# Mutating a nanobody against a PepSY domain protein

The target is a PepSY domain-containing protein from Phyllobacterium brassicacearum, possibly just one domain of it. Its binding site spans a helix end (Arg28 to Ala30), the following loop (Gly31 to Trp33), and loop residue Ile77 with the adjoining strand (Ala78 to Glu81).

Target sequence: MLVAMAEFAAAQTAQMRILERQAARAIRNAGFWCDKVSEAEIDKVLSAQGQTVVRVTCDDRTRYEQYKLTMTPKNTIAKIEVWK

Starting nanobody: QVQLVETGGGLVQAGGSLRLSCAASGRTFSINYMAWFRQAPGTEREFVALINRGGSTQYADSVKGRFVISRDNDKNMAYLQMNSLKSEDTAIYYCGALEAYIAGGLRKPENYDYWGQGTQVTVSS

Predicted structure:
């Protein structure tokens, strides 16, 4: 049980790294700075208003930005803006 | 918080060239997209070209191959090189700036946050 749970957690971490790199690329392709995504989190307050809102933190230890990603129901990005 | 000023308009013969400039000032860090739109009398403001901070561009079909948009992020400038001008290019040209990325909405003037005063381009035949 513990070994299987550790292997599952490691697989989840690897998937999160892939998704973070995909998010960083999407943010860069849209013209924003994002060398590395350090965190991505669903904002439960803004998401309760009828669309999924993800707060993405880009942090490479020398520069820091946060972005509001508004998602379509099909989990594509509808809008990217600087978090404020 | 962002001001845009267009320059470079004027009267030109068909087949000629003009280069428009858009100078941005103020909180220019917030600008992601810079774009040119144009409006002839009795028409709606129409998309011409856009460029994002990373240099990716889009053009209206009517200007592809004739117009080139560029920008200098260090100087907060966008440029529109207009070649092979036609009488139907006659319009007031507006520079717009947009902070966000909006899927499917970058060519819609109502989505832009800031506008310049416009500069007249007149192409005589």
């Amino acid at each position: 049980m513990l070994v299987a749970m550790a292997e599952f957690a490691a697989a989840q971490t690897a998937q999160m790294r892939i998704l973070e790199r995909q998010a960083a690329r999407a943010i860069r392709n849209a013209g924003f700075w994002c060398d590395k995504v350090s965190e991505a989190e669903i904002d439960k307050v803004l998401s309760a208003q009828g669309q999924t809102v993800v707060r993405v933190t880009c942090d490479d230890r020398t520069r820091y930005e946060q972005y509001k990603l508004t998602m379509t129901p099909k989990n594509t990005i509808a809008k990217i803006e600087v978090w404020k | 918080q962002v001001q845009l000023v267009e320059t470079g308009g004027g009267l030109v013969q068909a087949g000629g060239s003009l280069r428009l400039s858009c100078a941005a000032s103020g909180r220019t860090f917030s600008i992601n997209y810079m774009a040119w739109f144009r409006q002839a009398p009795g028409t709606e403001r129409e998309f011409v070209a856009l460029i994002n901070r990373g240099g990716s561009t889009q053009y209206a079909d009517s200007v592809k191959g004739r117009f080139v948009i560029s920008r200098d992020n260090d100087k907060n400038m966008a440029y529109l090189q207009m070649n092979s001008l036609k009488s139907e290019d006659t319009a007031i040209y507006y520079c717009g700036a947009l902070e966000a990325y909006i899927a499917g909405g970058l060519r819609k003037p109502e989505n832009y946050d800031y506008w310049g005063q416009g500069t007249q381009v007149t192409v005589s035949s």

All structures and outcomes here come from computation, not experiment. Residues are numbered sequentially along each chain, without an antibody numbering scheme. Each variant is compared with the template, the best design so far.

## Glutamate in place of Tyr101

With glutamate in place of Tyr101, predicted binding weakens sharply. In the template, this CDR3 tyrosine rests against the target's Ala30 and Ile80 and shares a backbone hydrogen bond with Ile80. The variant has no reliable pose, plausibly because a charge suits this nonpolar patch poorly.

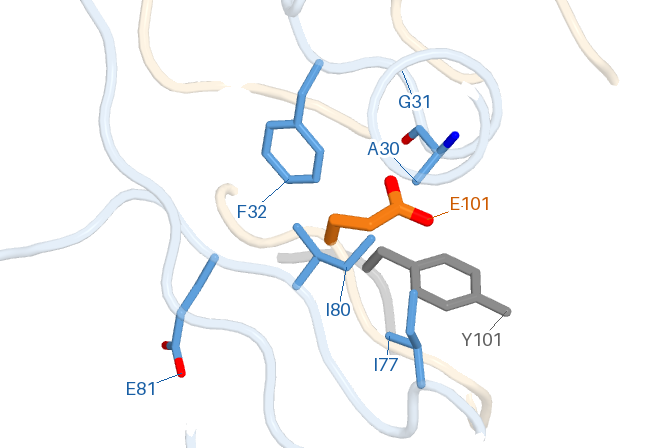
Glutamate in place of Tyr101, overlaid on the template's pose near target Ala30 and Ile80, with the old side chain gray, the new one orange and target residues blue. Here and below, any dashes link polar atoms that lie close in one sampled model; the description keeps to bonds found in a majority of the models.

## Alanine in place of Asn32

Should the binder carry alanine in place of Asn32, its predicted affinity holds about steady. The CDR1 asparagine hydrogen-bonds to the target's Ala30 backbone and touches Gly31 and Phe32. Alanine keeps only Phe32, the binder's Tyr33 loses its own bond to Ala30, and its Asn52 shifts from Gly31 to Ala30. Asparagine appears dispensable here, but the template stays.

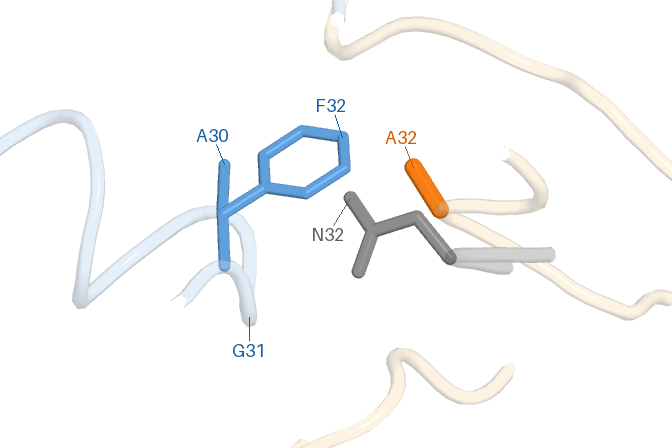
Alanine in place of Asn32, beside target Ala30, Gly31 and Phe32.

## Glutamate in place of Arg53

The binder with glutamate in place of Arg53 should bind far less avidly than the template. This CDR2 arginine only grazes the target's Gly31, yet the variant finds no dependable pose. So light a contact does not explain the loss, though the charge reversal may matter.

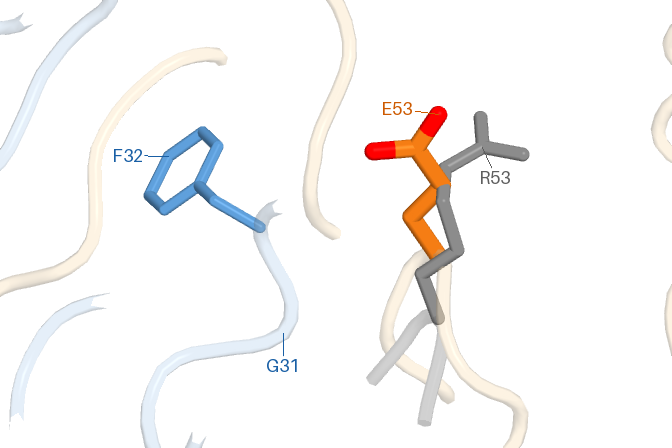
Glutamate in place of Arg53, near target Gly31 and Phe32.

## Phenylalanine in place of Tyr33, leucine in place of Tyr101

For phenylalanine in place of Tyr33 with leucine in place of Tyr101, the computed fit is far worse. One mutation removes the hydroxyl that can bond to the target's Ala30 backbone, and the other removes the ring lying against Ala30 and Ile80. No convincing pose emerges, and either could be responsible.

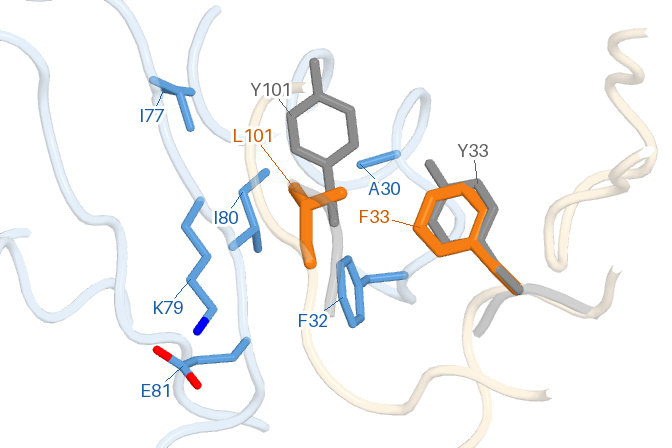
Phenylalanine in place of Tyr33 and leucine in place of Tyr101, overlaid on the template's pose near target Ala30 and Ile80.

## Glutamate in place of Gln58

Glutamate in place of Gln58 is predicted to improve binding. Neither side chain at this CDR2 position makes lasting contact with the target, so the contacts offer no explanation. This variant becomes the template.

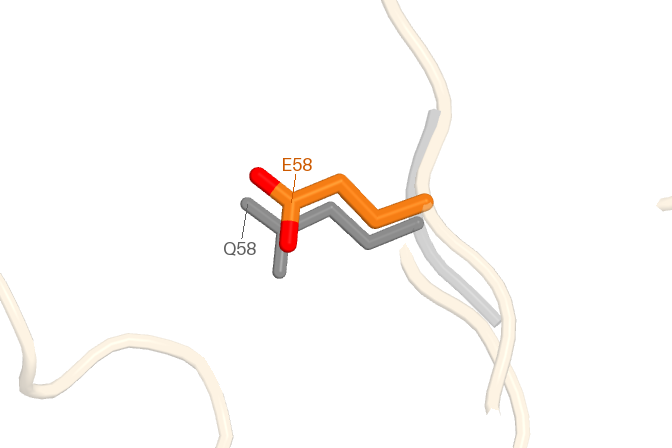
Glutamate in place of Gln58, with no target residue close enough to draw.

## Phenylalanine in place of Asn52

If phenylalanine is introduced in place of Asn52, the forecast is weaker binding. The CDR2 asparagine hydrogen-bonds to the target's Asn29 backbone and sits against Gly31. The ring cannot make that bond and only brushes both residues, suggesting that this spot prefers a small polar group.

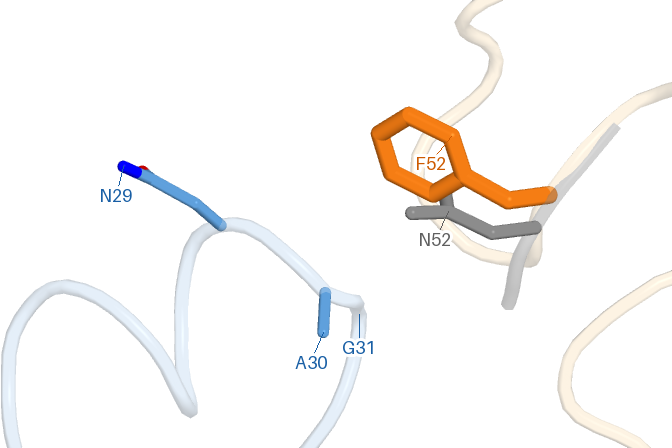
Phenylalanine in place of Asn52, beside target Asn29, Ala30 and Gly31.

## Phenylalanine in place of Tyr33, valine in place of Glu99

With phenylalanine in place of Tyr33 and valine in place of Glu99, modelled binding weakens greatly. The hydrogen bond from Tyr33 to the target's Ala30 disappears, as does the salt bridge from Glu99 to the target's Lys84. The binder's Ala100 also leaves the target's Lys79. With two polar links gone together, neither can take all the blame.

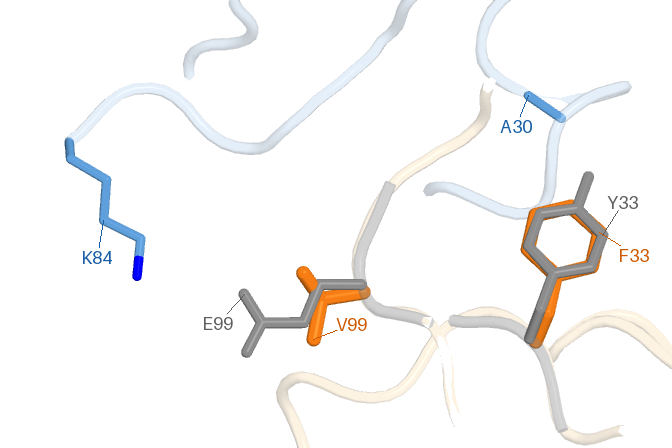
Phenylalanine in place of Tyr33 and valine in place of Glu99, with target Ala30 and Lys84.

## Glycine in place of Tyr33

Should the binder carry glycine in place of Tyr33, its expected affinity falls steeply. The bond to the target's Ala30 vanishes, the binder's Asn32 loses Gly31, and its Asn52 no longer bonds to Asn29. The tyrosine probably helps hold its neighbors against the helix end.

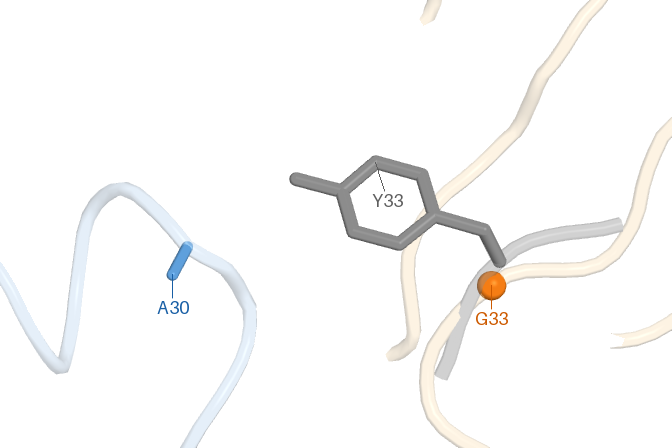
Glycine in place of Tyr33, near target Ala30.

## Phenylalanine in place of Ile102

The binder with phenylalanine in place of Ile102 should bind much less tightly than the template. Both side chains lie against the target's Lys79, so the contacts leave this unexplained. Branched isoleucine may simply fit beside the strand better than a ring.

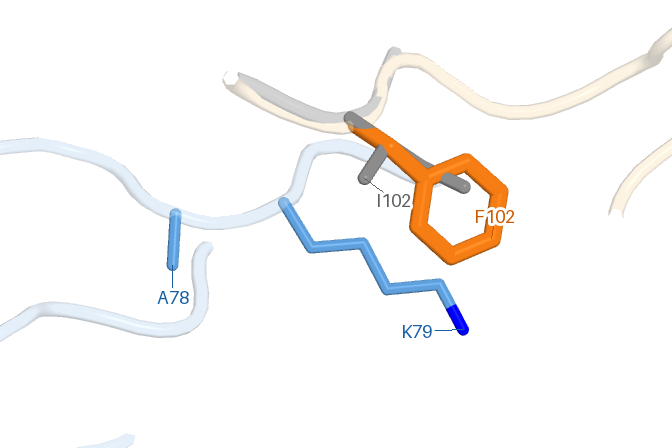
Phenylalanine in place of Ile102, beside target Ala78 and Lys79.

## Glutamine in place of Ala100, tyrosine in place of Ile102

For glutamine in place of Ala100 with tyrosine in place of Ile102, the computed fit is much poorer. Both positions still touch the target's Lys79, and glutamine also reaches Glu81. The loss echoes the previous ring at 102, although glutamine's share is unknown.

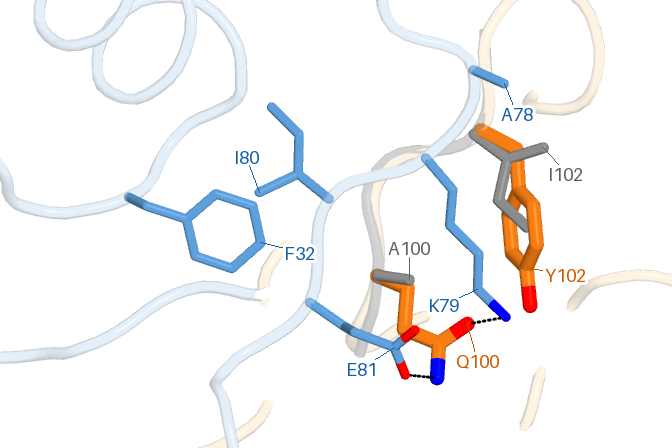
Glutamine in place of Ala100 and tyrosine in place of Ile102, along target Ala78 to Glu81.

## Serine in place of Phe29, phenylalanine in place of Gly54

Serine in place of Phe29 with phenylalanine in place of Gly54 is predicted to improve binding. Binder position 29 has no steady target contact either way. Where Gly54 only skimmed the target's Gly31, the new ring covers Gly31 and Phe32, and the binder's Arg53 gains a hydrogen bond to the Gly31 backbone. The ring is the likelier contributor, but it is not tested alone. Both mutations join the template.

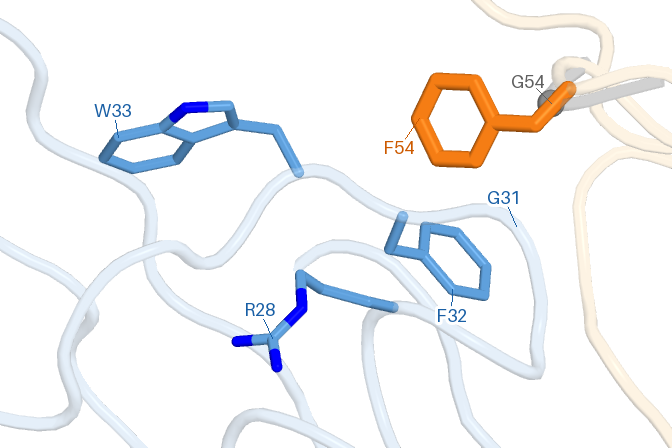
Phenylalanine in place of Gly54, near target Arg28, Gly31, Phe32 and Trp33.

## Serine in place of Asn32, lysine in place of Glu99

If serine is introduced in place of Asn32 and lysine in place of Glu99, the forecast is far weaker binding. Serine keeps the bond to the target's Ala30 but trades Gly31 for Phe32, which the binder's Phe54 stops touching. Lysine replaces the salt bridge with a positive charge near the target's Lys84. Repulsion is a plausible cause, though serine may contribute.

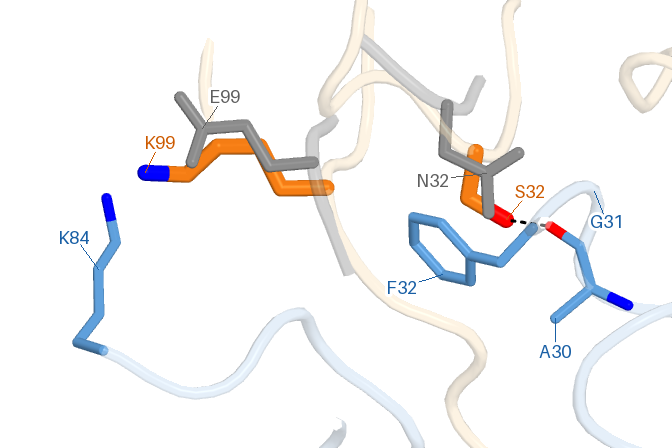
Serine in place of Asn32 and lysine in place of Glu99, with target Ala30 to Phe32 and Lys84.

## Serine in place of Tyr101

With serine in place of Tyr101, predicted binding weakens drastically, and no trustworthy pose remains. Serine has a hydroxyl but cannot span the target's Ala30 and Ile80. Every variant lacking this tyrosine loses its pose, which points to the ring as an anchor.

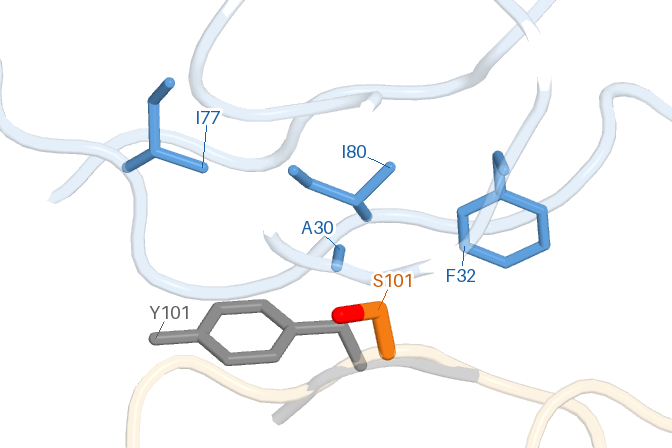
Serine in place of Tyr101, near target Ala30, Phe32, Ile77 and Ile80.

## Alanine in place of Asn32, isoleucine in place of Leu106

Should the binder carry alanine in place of Asn32 and isoleucine in place of Leu106, its predicted affinity drops heavily. Alanine touches only the target's Phe32, and the binder's Arg53 loses its bond to Gly31. Position 106 stays out of contact. Alanine was tolerated earlier, so the cause may be the isoleucine or the changed template.

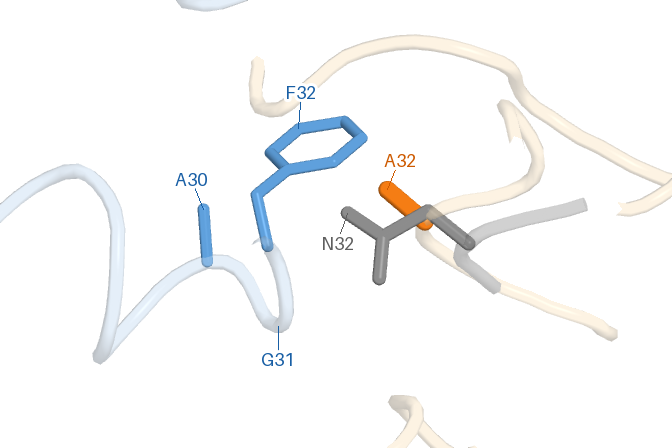
Alanine in place of Asn32, next to target Ala30, Gly31 and Phe32.

## Aspartate in place of Glu99

The binder with aspartate in place of Glu99 should bind far less avidly than the template. The charge is preserved, but the salt bridge to the target's Lys84 is lost, leaving a faint touch on Phe32. One carbon shorter, aspartate apparently cannot reach.

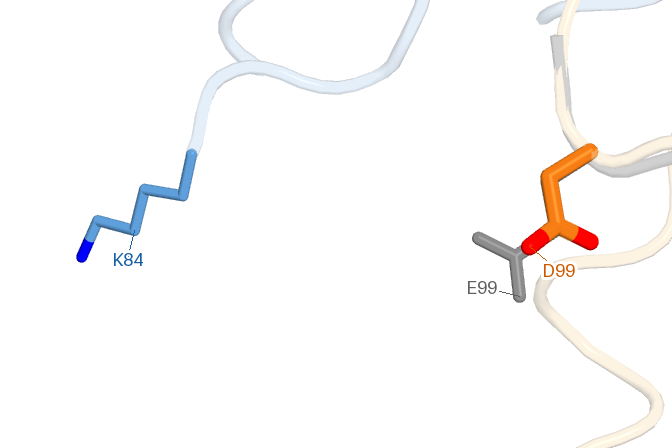
Aspartate in place of Glu99, with target Lys84.

## Glutamine in place of Asn32, alanine in place of Thr57

For glutamine in place of Asn32 with alanine in place of Thr57, the computed fit is far worse. Glutamine gives up the target's Ala30 and Gly31 for Phe32, and the binder's Arg53 again loses its bond to Gly31. Position 57 makes no steady contact. The longer amide may disturb the loop, but the two effects cannot be separated.

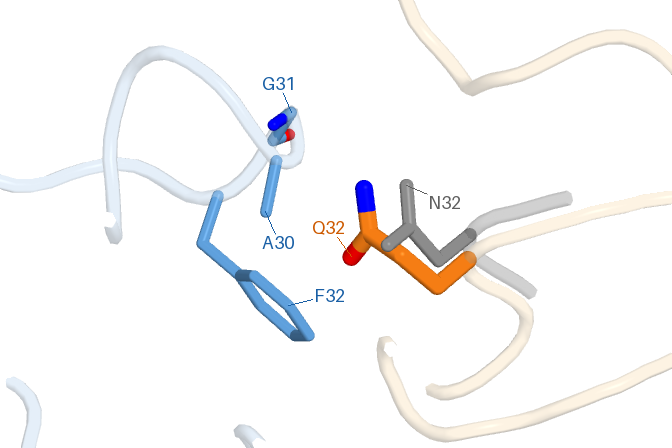
Glutamine in place of Asn32, beside target Ala30, Gly31 and Phe32.

## Threonine in place of Asn32

Threonine in place of Asn32 is predicted to improve binding. It gives up the hydrogen bond to the target's Ala30 but nestles against both Gly31 and Phe32. The binder's Arg53 keeps its bond to Gly31 and now packs there too. A compact, branched side chain seems to suit this loop, and the mutation is kept.

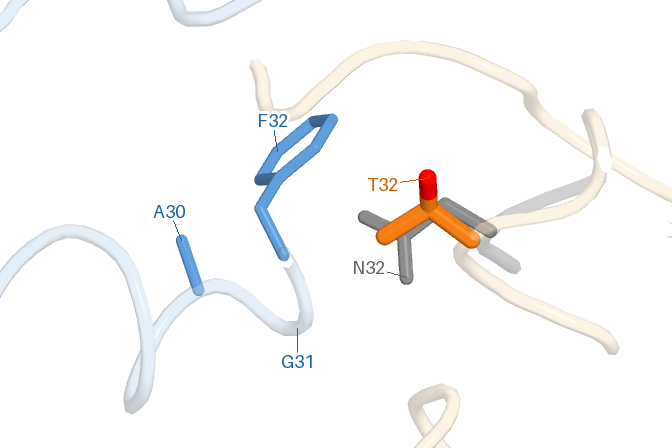
Threonine in place of Asn32, beside target Ala30, Gly31 and Phe32.

## What this target wants

The best design carries Ser29, Thr32, Phe54 and Glu58. It has a confidently modelled interface and is predicted to bind far better than the starting nanobody.

Final sequence: QVQLVETGGGLVQAGGSLRLSCAASGRTSSITYMAWFRQAPGTEREFVALINRFGSTEYADSVKGRFVISRDNDKNMAYLQMNSLKSEDTAIYYCGALEAYIAGGLRKPENYDYWGQGTQVTVSS

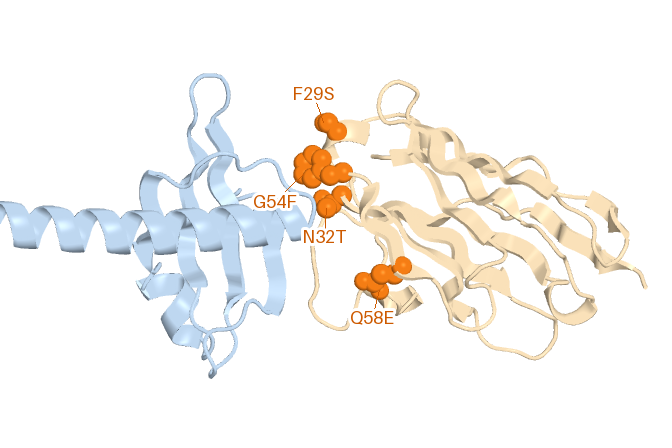
The final complex, with the target pale blue, the binder pale orange and side chains that differ from the start as orange spheres.

Along the target's strand, the predictions favor leaving CDR3 intact. The binder's Tyr101 lies against Ala30, Ile77 and Ile80, its Ala100 and Ile102 flank Lys79, and its backbone at 101 and 103 bonds to Ile80 and Ala78. Glutamate is also preferred at 99, apparently for its reach to the target's Lys84, though that bridge is not among the final model's main contacts.

At the helix end and loop, they favor hydrogen bonds to the target's backbone, from Tyr33 to Ala30, Asn52 to Asn29 and Arg53 to Gly31. Threonine at 32 and probably phenylalanine at 54 add packing on the target's Gly31 and Phe32. Glu58 helps for reasons the contacts do not reveal.

The predictions argue against replacing either tyrosine, putting rings at 52 or 102, making 53 acidic, and shortening Glu99 or reversing its charge.